# Fitting a nanobody to phosphoribosylpyrophosphate synthetase

How can a binder cover an oily patch without stranding the polar groups around it? This site on phosphoribosylpyrophosphate synthetase from Marinilabiliaceae mixes hydrophobic side chains with charges and amides, which need new partners when they lose contact with water. Every structure here, like every change in binding, comes from computation rather than experiment.

Target sequence: MDTLSEAINTLIKEGFDENFRATEECVEALSSKKKYAPDALTIVKSYRFEGPTDPADEMVCFAIKANDGIKGTLVMSFNSEHSQAIETIQKIPGRI

Starting nanobody: EVQLVESGGGLVQAGGSLRLSCVASGIPEMSLFLAWYRQPPGNERDWVATILRDRTFYADSVKGRFTVSRDNAKNTLYLQMNSLEPEDTATYYCWDFEEVIWGQGTLVTVSS

Backbone model:
């Protein structure tokens, strides 16, 4: 995957079509408005990209599966906490 | 392929210190987004500490006692654990958010 857009489009084709956002308290699905505790989610894939204006502003796209079967993506920048609550994201477990 | 191998666990008395290592192999350079988790006996795996490039984050229960760091030349993630308490007893795992893999774990037992 060469770009963030390519990764998102590929993941959507694989059924990861929800958008997740981490708040200080939970992870929210933006389409369904459902709220998840971090431990109800699993990171199944990850793609890292350079920032669009500054290569040092790396971004990562996570493919996430919820315990109720919902799949989606969560995109974060390594350099900004305002877009996503990093403390919540880091509690999301990887697959075992 | 890509593997994470933890070491440095063992038996230590309360108040003591240990330094855990997590060596990454199968990749030319270590990922930027890495974490330590722990699983106390009979419990779920809990987040401990994260390093995201140069930024570090800690669970409230370990703040001020634990320090996460890395040595890119050695492809190694570290967890310095000071002022250990019996409640810190657990198997400690390293986790790579970018490669989406866990290490095998290293057991830490803190005795009173």
């Amino acid at each position: 995957m060469d770009t963030l857009s390519e990764a998102i489009n590929t993941l959507i084709k694989e059924g990861f079509d929800e958008n997740f956002r981490a708040t200080e308290e939970c992870v929210e699905a933006l389409s369904s408005k459902k709220k998840y505790a971090p431990d109800a989610l699993t990171i199944v894939k990850s793609y890292r990209f350079e920032g669009p204006t500054d290569p040092a502003d790396e971004m990562v796209c996570f493919a996430i599966k919820a315990n109720d079967g919902i799949k989606g993506t969560l995109v974060m920048s390594f350099n900004s906490e305002h877009s996503q609550a990093i403390e919540t994201i880091q509690k999301i477990p990887g697959r075992i | 392929e890509v593997q994470l191998v933890e070491s440095g666990g063992g038996l230590v008395q309360a108040g003591g210190s240990l330094r855990l290592s997590c060596v990454a192999s199968g990749i030319p350079e270590m990922s930027l987004f890495l974490a330590w988790y722990r699983q106390p006996p009979g419990n779920e795996r809990d987040w401990v500490a994260t390093i995201l490039r140069d930024r570090t984050f800690y669970a409230d229960s370990v703040k001020g006692r634990f320090t996460v760091s890395r040595d890119n030349a050695k492809n190694t993630l570290y967890l310095q654990m000071n002022s250990l308490e019996p409640e810190d007893t657990a198997t400690y795992y390293c986790w790579d958010f970018e490669e989406v893999i866990w290490g095998q774990g290293t057991l830490v037992t803190v005795s009173s």

Each mutant is made from and compared with the current lead, which is initially this nanobody.

## 1. Leu52His

The binder's Leu52, in CDR2, rests against the target's Phe78 and Ile86. What happens with histidine there?

Prediction: The mutant is far less likely to bind, by the model, and has no reliable placement. A polar ring probably suits these hydrophobic neighbours poorly.

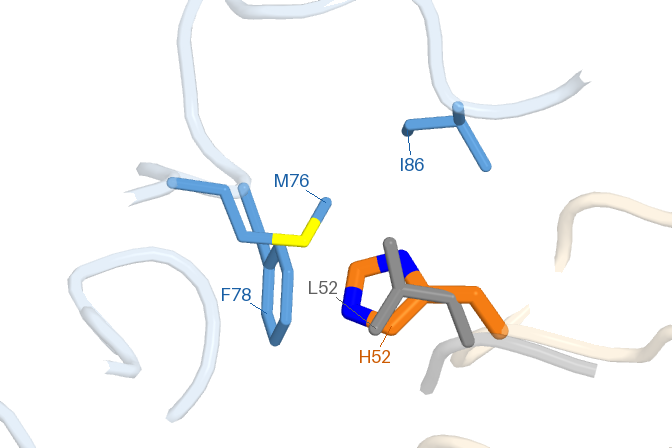
Leu52His, with the old side chain in gray, the new one in orange, and target Met76, Phe78 and Ile86 in blue. Throughout, dashed lines are the polar contacts of just the one model drawn; some don't hold up in repeat predictions, and the text doesn't count them.

## 2. Arg55Lys and Glu98Asp

The binder's Arg55 (CDR2) grazes target Phe78, Ser80 and Ile86, while its Glu98 (CDR3) forms a salt bridge with target Arg48. How do edits that preserve both charges fare?

Prediction: They are predicted to impair binding severely, leaving no trustworthy complex. The shorter aspartate may reach Arg48 less well, but either edit could be responsible.

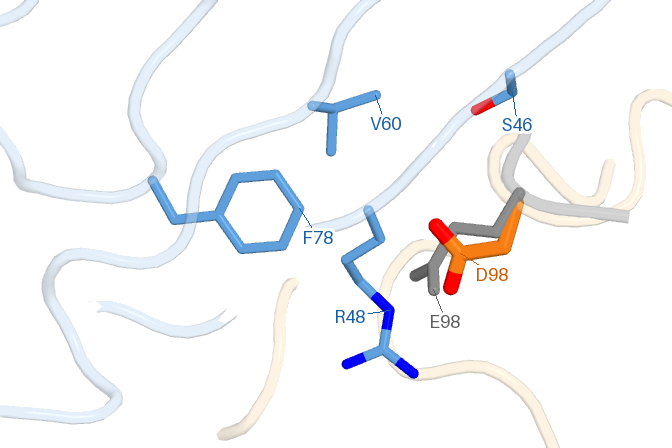
Glu98Asp beside target Arg48, Val60 and Phe78.

## 3. Arg55Lys and Val100Ser

Arg55Lys now accompanies an edit to CDR3's Val100, which lies along the target strand from Ile43 to Ser46. What comes of this pairing?

Prediction: The modelled interface improves, and this mutant becomes the current lead. Ser100 touches target Lys45 and hydrogen-bonds to Ser46 through both its backbone and side chain, while Lys55 has no lasting partner. Satisfying the strand's polar groups may help, though neither edit is isolated and other contacts shift too. For example, binder Trp47 gains a hydrogen bond to target Gln90, while binder Arg53 loses its salt bridge to target Glu58.

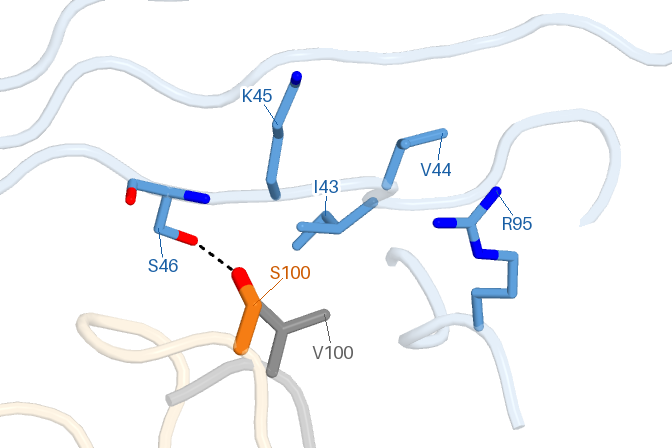
Val100Ser along target Ile43, Val44, Lys45 and Ser46.

## 4. Arg53Ile and Phe57Met

In the current lead's CDR2, Arg53 only brushes target Ala56 and Phe78, and Phe57 leans on target Glu87. What do isoleucine and methionine do here?

Prediction: The mutant is predicted to bind better, and both edits are carried forward. Ile53 settles against Ala56, and Met57 reaches target Gln90 as well as Glu87. Closer packing at either position could explain the gain.

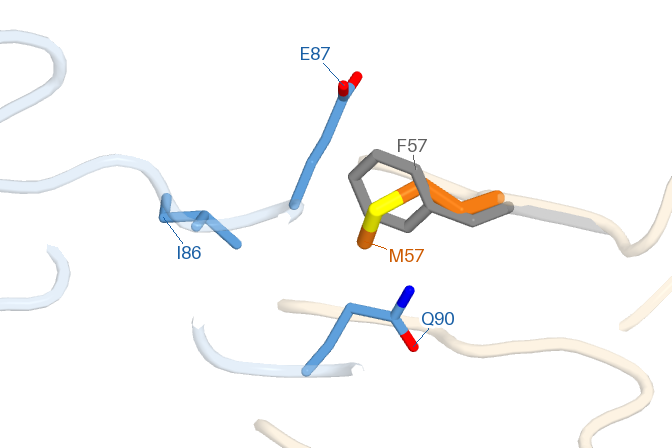
Phe57Met near target Ile86, Glu87 and Gln90.

## 5. Ser100Glu

The binder's Ser100 hydrogen-bonds to target Ser46 and touches the positive Lys45. Does a negative charge suit this spot?

Prediction: The modelled interface deteriorates sharply, and the binder's position becomes uncertain. Glutamate is probably too long to sit against the strand, and its side chain cannot donate a hydrogen bond as serine's does.

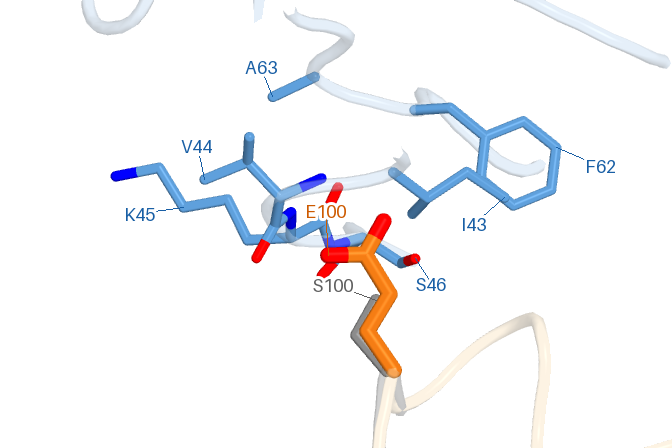
Ser100Glu, overlaid on the earlier design's pose, with target Lys45, Ser46 and Phe62.

## 6. Phe33Asn and Lys55Ser

CDR1's Phe33 nestles among target Phe62, Met76, Phe78, Ile89 and Gln90, whereas binder Lys55 has no persistent contact. What if both become small and polar?

Prediction: Binding is much less likely, by the model, with no dependable structure to inspect. Removing an aromatic ring from the hydrophobic patch seems the likelier cause, although the edits are not separated.

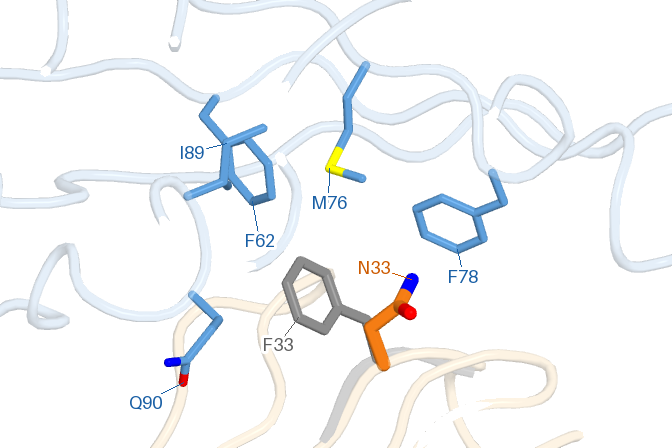
Phe33Asn, superimposed on the earlier design's pose, among target Phe62, Met76, Phe78 and Ile89.

## 7. Phe97Gly and Glu98Thr

In CDR3, Phe97 contacts target Ile43, Phe62 and Gln90, and its backbone hydrogen-bonds to Ser46. Its neighbour Glu98 pairs with target Arg48 and touches Val60 and Phe78, but lies near the like-charged Glu58. What follows from trimming both?

Prediction: The mutant is predicted to bind far worse and cannot be placed with confidence. Lost packing, a lost salt bridge and a floppier loop plausibly outweigh any relief from repulsion.

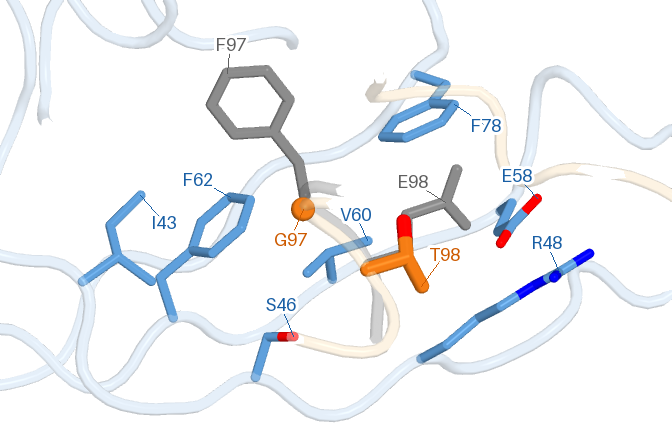
Phe97Gly and Glu98Thr with target Ile43, Arg48, Glu58 and Phe62.

## 8. Phe97Thr and Glu99Ile

Binder Phe97 covers target Ile43 and Phe62, and CDR3's Glu99 makes its own salt bridge to target Arg48. How do branched side chains serve instead?

Prediction: They are predicted to impair binding greatly, and no clear arrangement emerges. Threonine cannot fill the ring's space and isoleucine cannot pair with arginine, so both may contribute.

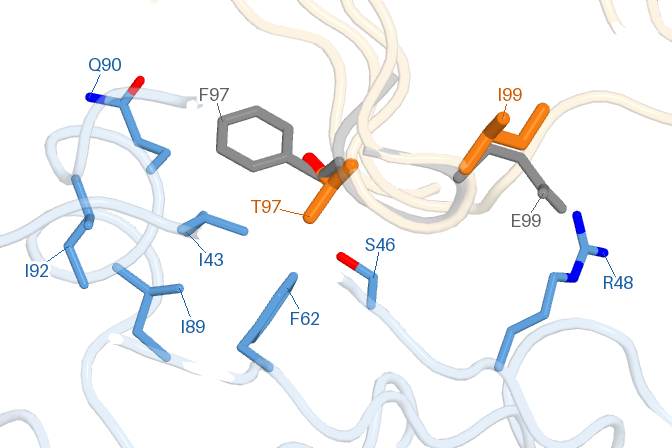
Phe97Thr and Glu99Ile, laid over the earlier design's pose, near target Ile43, Arg48 and Phe62.

## 9. Leu32Val and Thr50Val

CDR1's Leu32 touches target Pro55 and Phe78, while CDR2's Thr50 sits against target Gln90 and hydrogen-bonds to it. What does valine at both positions bring?

Prediction: The modelled interface deteriorates badly, leaving the geometry unresolved. Valine shortens the reach at position 32 and removes the hydroxyl at position 50, and either loss might matter.

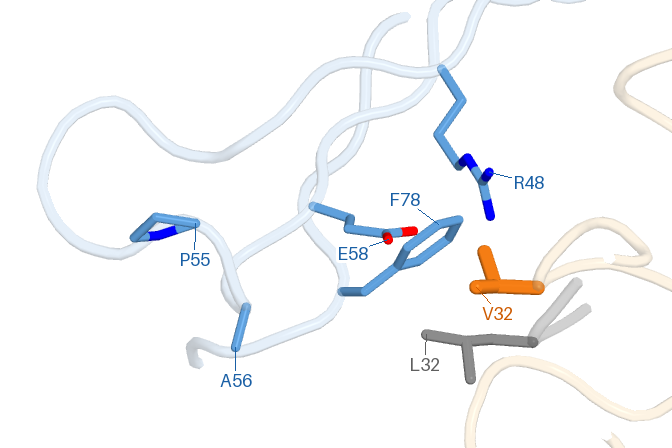
Leu32Val beside target Arg48, Pro55 and Phe78.

## 10. Thr50Leu

Now binder Thr50, the partner of target Gln90, changes alone. Is a larger hydrocarbon a fair trade for its hydroxyl?

Prediction: By the model, this mutant is far less likely to bind, and it lacks a convincing fit. Leucine probably crowds Gln90 while offering its amide no hydrogen bond.

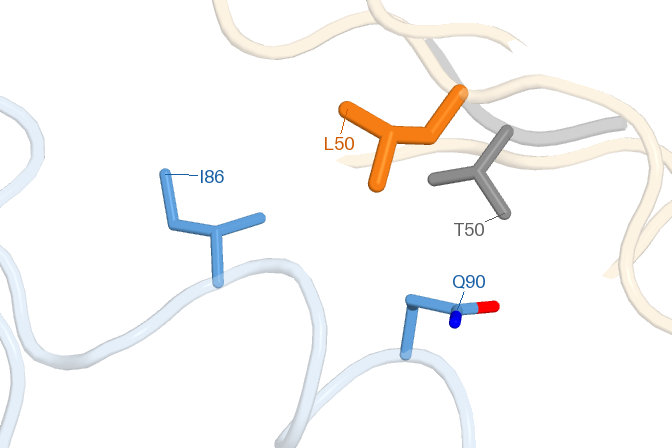
Thr50Leu facing target Ile86 and Gln90.

## 11. Ile53Lys and Phe97Tyr

Binder Ile53 rests on target Ala56, and binder Phe97 on target Ile43, Phe62 and Gln90. What happens when the first gains a charge and the second a hydroxyl?

Prediction: Modelled binding is about the same, so the current lead stays. Tyr97 keeps the ring's contacts and adds a hydrogen bond to the backbone of Gln90, while Lys53 only skims target Ala56 and Phe78. The edits may each be neutral, or they may cancel.

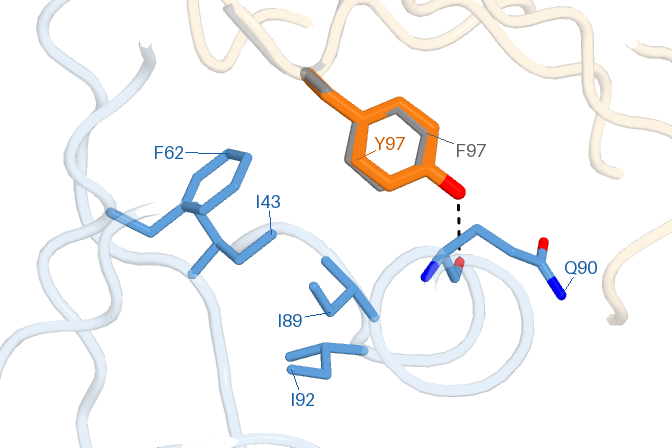
Phe97Tyr among target Ile43, Phe62 and Gln90.

## 12. Leu52Phe

The binder's Leu52 still lies against target Phe78 and Ile86. How does phenylalanine compare?

Prediction: The edit is predicted to improve binding and joins the current lead. Phe52 keeps both partners and adds target Met76. Nearby, binder Phe33 reaches Ile86, binder Ile53 moves from target Ala56 to Phe78, and binder Lys55 gains a salt bridge with target Glu87. Given the result with histidine, the benefit probably comes from a larger nonpolar surface rather than ring shape alone.

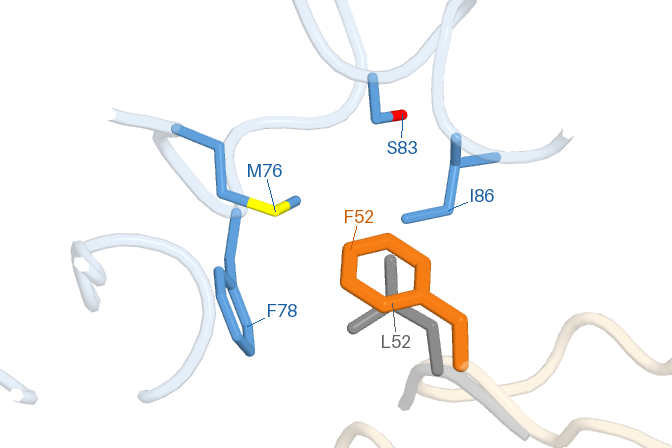
Leu52Phe against target Met76, Phe78 and Ile86.

## 13. Ser31Tyr and Phe97Tyr

CDR1's Ser31 hydrogen-bonds to target Arg48, and binder Phe97 remains against target Ile43, Phe62 and Gln90. What if both become tyrosine?

Prediction: The mutant is predicted to bind much worse, with no credible bound structure. Since Tyr97 is tolerated in mutant 11, suspicion falls on the added bulk at position 31, though the two backgrounds differ.

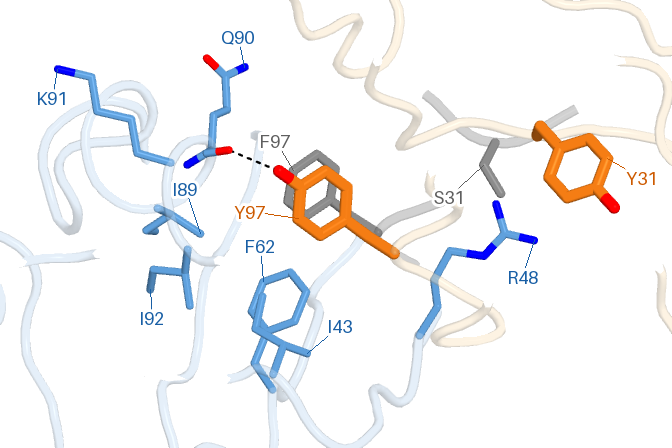
Ser31Tyr and Phe97Tyr with target Ile43, Arg48, Phe62 and Gln90.

## 14. Ile27Thr and Glu99Asp

CDR1's Ile27 has no regular partner, while binder Glu99 pairs with target Arg48. What do a new hydroxyl and a shorter acid change?

Prediction: Expected binding is essentially unchanged, and neither edit is kept. Asp99 preserves the salt bridge. Thr27 and the backbone of binder Glu29 hydrogen-bond to Arg48, but binder Ser31 lets go of it, and Glu29 approaches the target's like-charged Glu50. Gains and losses seem to balance.

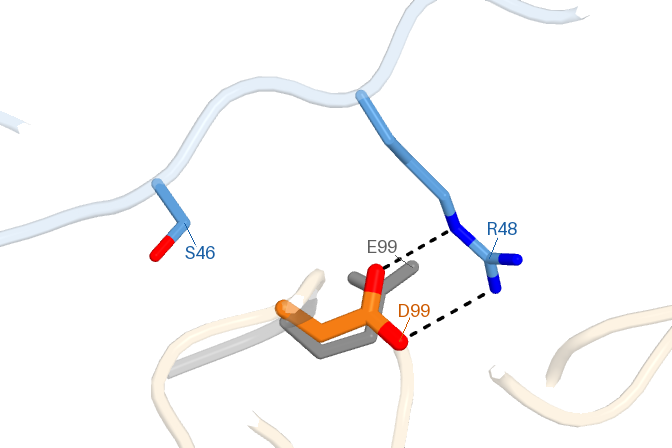
Glu99Asp near target Ser46 and Arg48.

## 15. Thr50Asn

Binder Thr50 hydrogen-bonds to target Gln90. Asparagine can form hydrogen bonds too, so how does it fare?

Prediction: The modelled interface deteriorates steeply, and the contacts can no longer be trusted. Together with the leucine mutant, this suggests that the position needs threonine's compact shape and well-placed hydroxyl, beyond mere polarity.

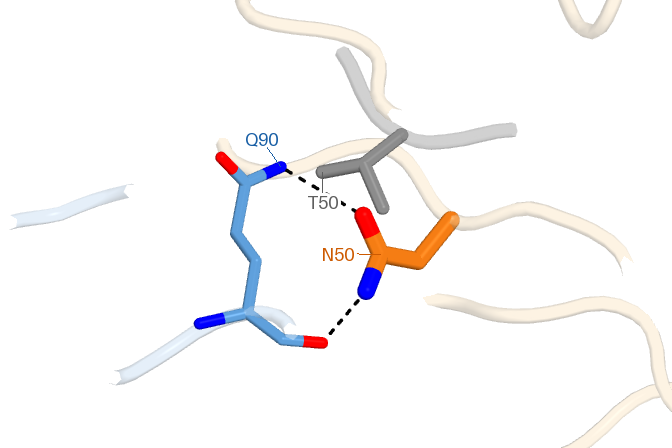
Thr50Asn next to target Gln90.

## 16. Phe52Ile and Phe97Val

Binder Phe52 covers target Met76, Phe78 and Ile86, and binder Phe97 covers target Ile43, Phe62 and Gln90. Can smaller hydrophobic residues do their work?

Prediction: The mutant is much less likely to bind, by the model, which finds no secure orientation. The branched side chains probably leave gaps, though the cost cannot be divided between them.

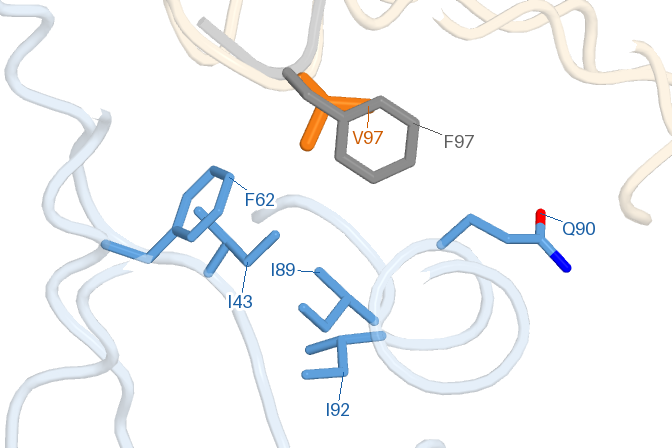
Phe97Val, mapped onto the earlier design's pose, with target Ile43, Phe62 and Gln90.

## 17. Lys55Arg and Ser100Asn

Binder Lys55 touches target Ile86 and pairs with Glu87, while binder Ser100 bonds to the backbone and side chain of target Ser46. What do larger relatives of each offer?

Prediction: The mutant is predicted to bind worse. Arg55 keeps the salt bridge but leaves Ile86, and Asn100 still meets target Lys45 and Ser46 but loses the bond to the backbone. Either loss of fit could account for the decline.

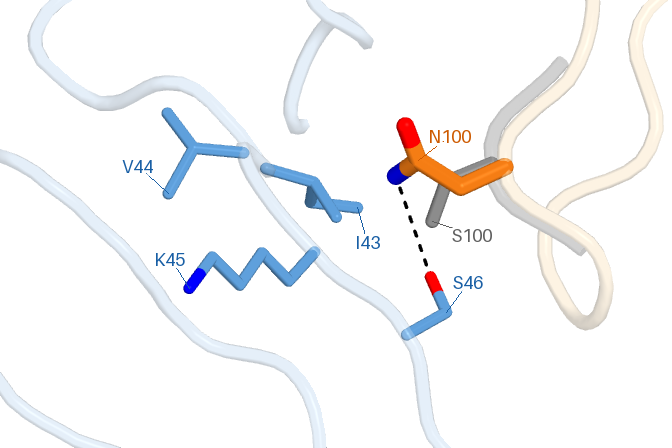
Ser100Asn along target Ile43, Val44, Lys45 and Ser46.

## 18. Ser31Lys and Glu98Gln

The binder's Ser31 and Glu98 both engage target Arg48, with Glu98 also close to target Glu58, Val60 and Phe78. What happens as this region of the binder becomes more positive?

Prediction: The edits are predicted to impair binding severely. Lys31 puts a positive charge beside Arg48. Gln98 hydrogen-bonds to Glu58 and stays on Phe78, but gives up the salt bridge and Val60. Poorer charge matching around Arg48 is the likely cause, and both edits could contribute.

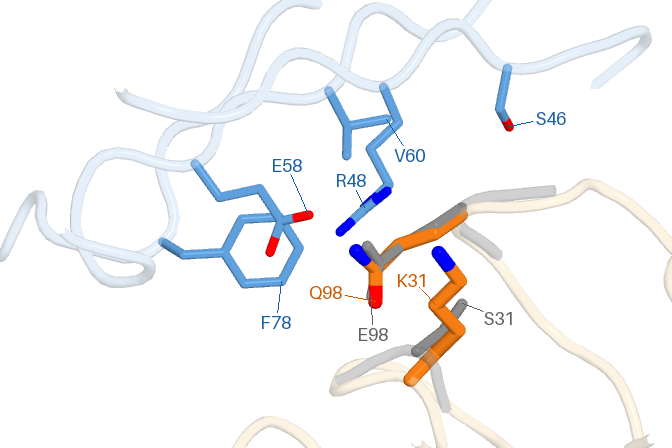
Ser31Lys and Glu98Gln around target Arg48, Glu58, Val60 and Phe78.

## What this target wants

The best design overall is mutant 12, which carries Leu52Phe, Arg53Ile, Arg55Lys, Phe57Met and Val100Ser. It is predicted to bind far better than the starting nanobody, and its interface is modelled with confidence.

Final sequence: EVQLVESGGGLVQAGGSLRLSCVASGIPEMSLFLAWYRQPPGNERDWVATIFIDKTMYADSVKGRFTVSRDNAKNTLYLQMNSLEPEDTATYYCWDFEESIWGQGTLVTVSS

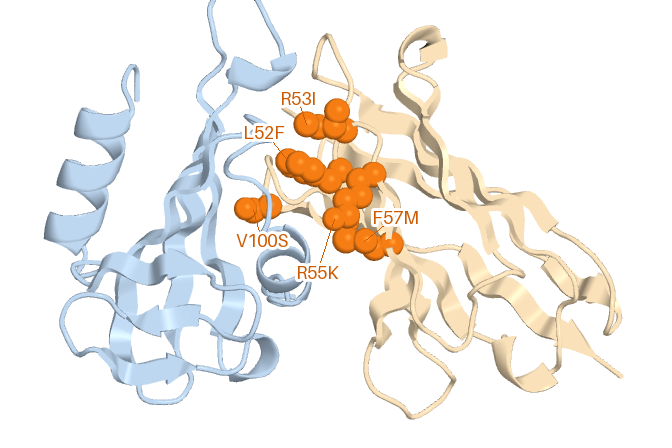
The final complex, with the target in pale blue, the binder in pale orange and side chains that differ from the start as orange spheres.

The predictions favor large aromatic residues at binder positions 33, 52 and 97, covering the target's Ile43, Phe62, Met76, Phe78 and Ile86. The evidence is most direct for Phe52, since the other two change only in paired edits. The binder's Leu32, Ile53 and Met57 extend this packing, and its framework residues Trp47 and Trp102 meet target Gln90 and Ile96, respectively.

Around that core, the predictions favor closely fitted polar partners: Thr50 for target Gln90, Ser100 for target Ser46, Lys55 for target Glu87, and Ser31, Glu98 and an acid at position 99 for target Arg48. Tyrosine at 97 and aspartate at 99 appear tolerable in some combinations.

The predictions argue against shrinking the aromatic core, placing a polar ring at position 52, replacing Thr50, putting a long acid at position 100, or bringing bulk or positive charge up to the target's Arg48.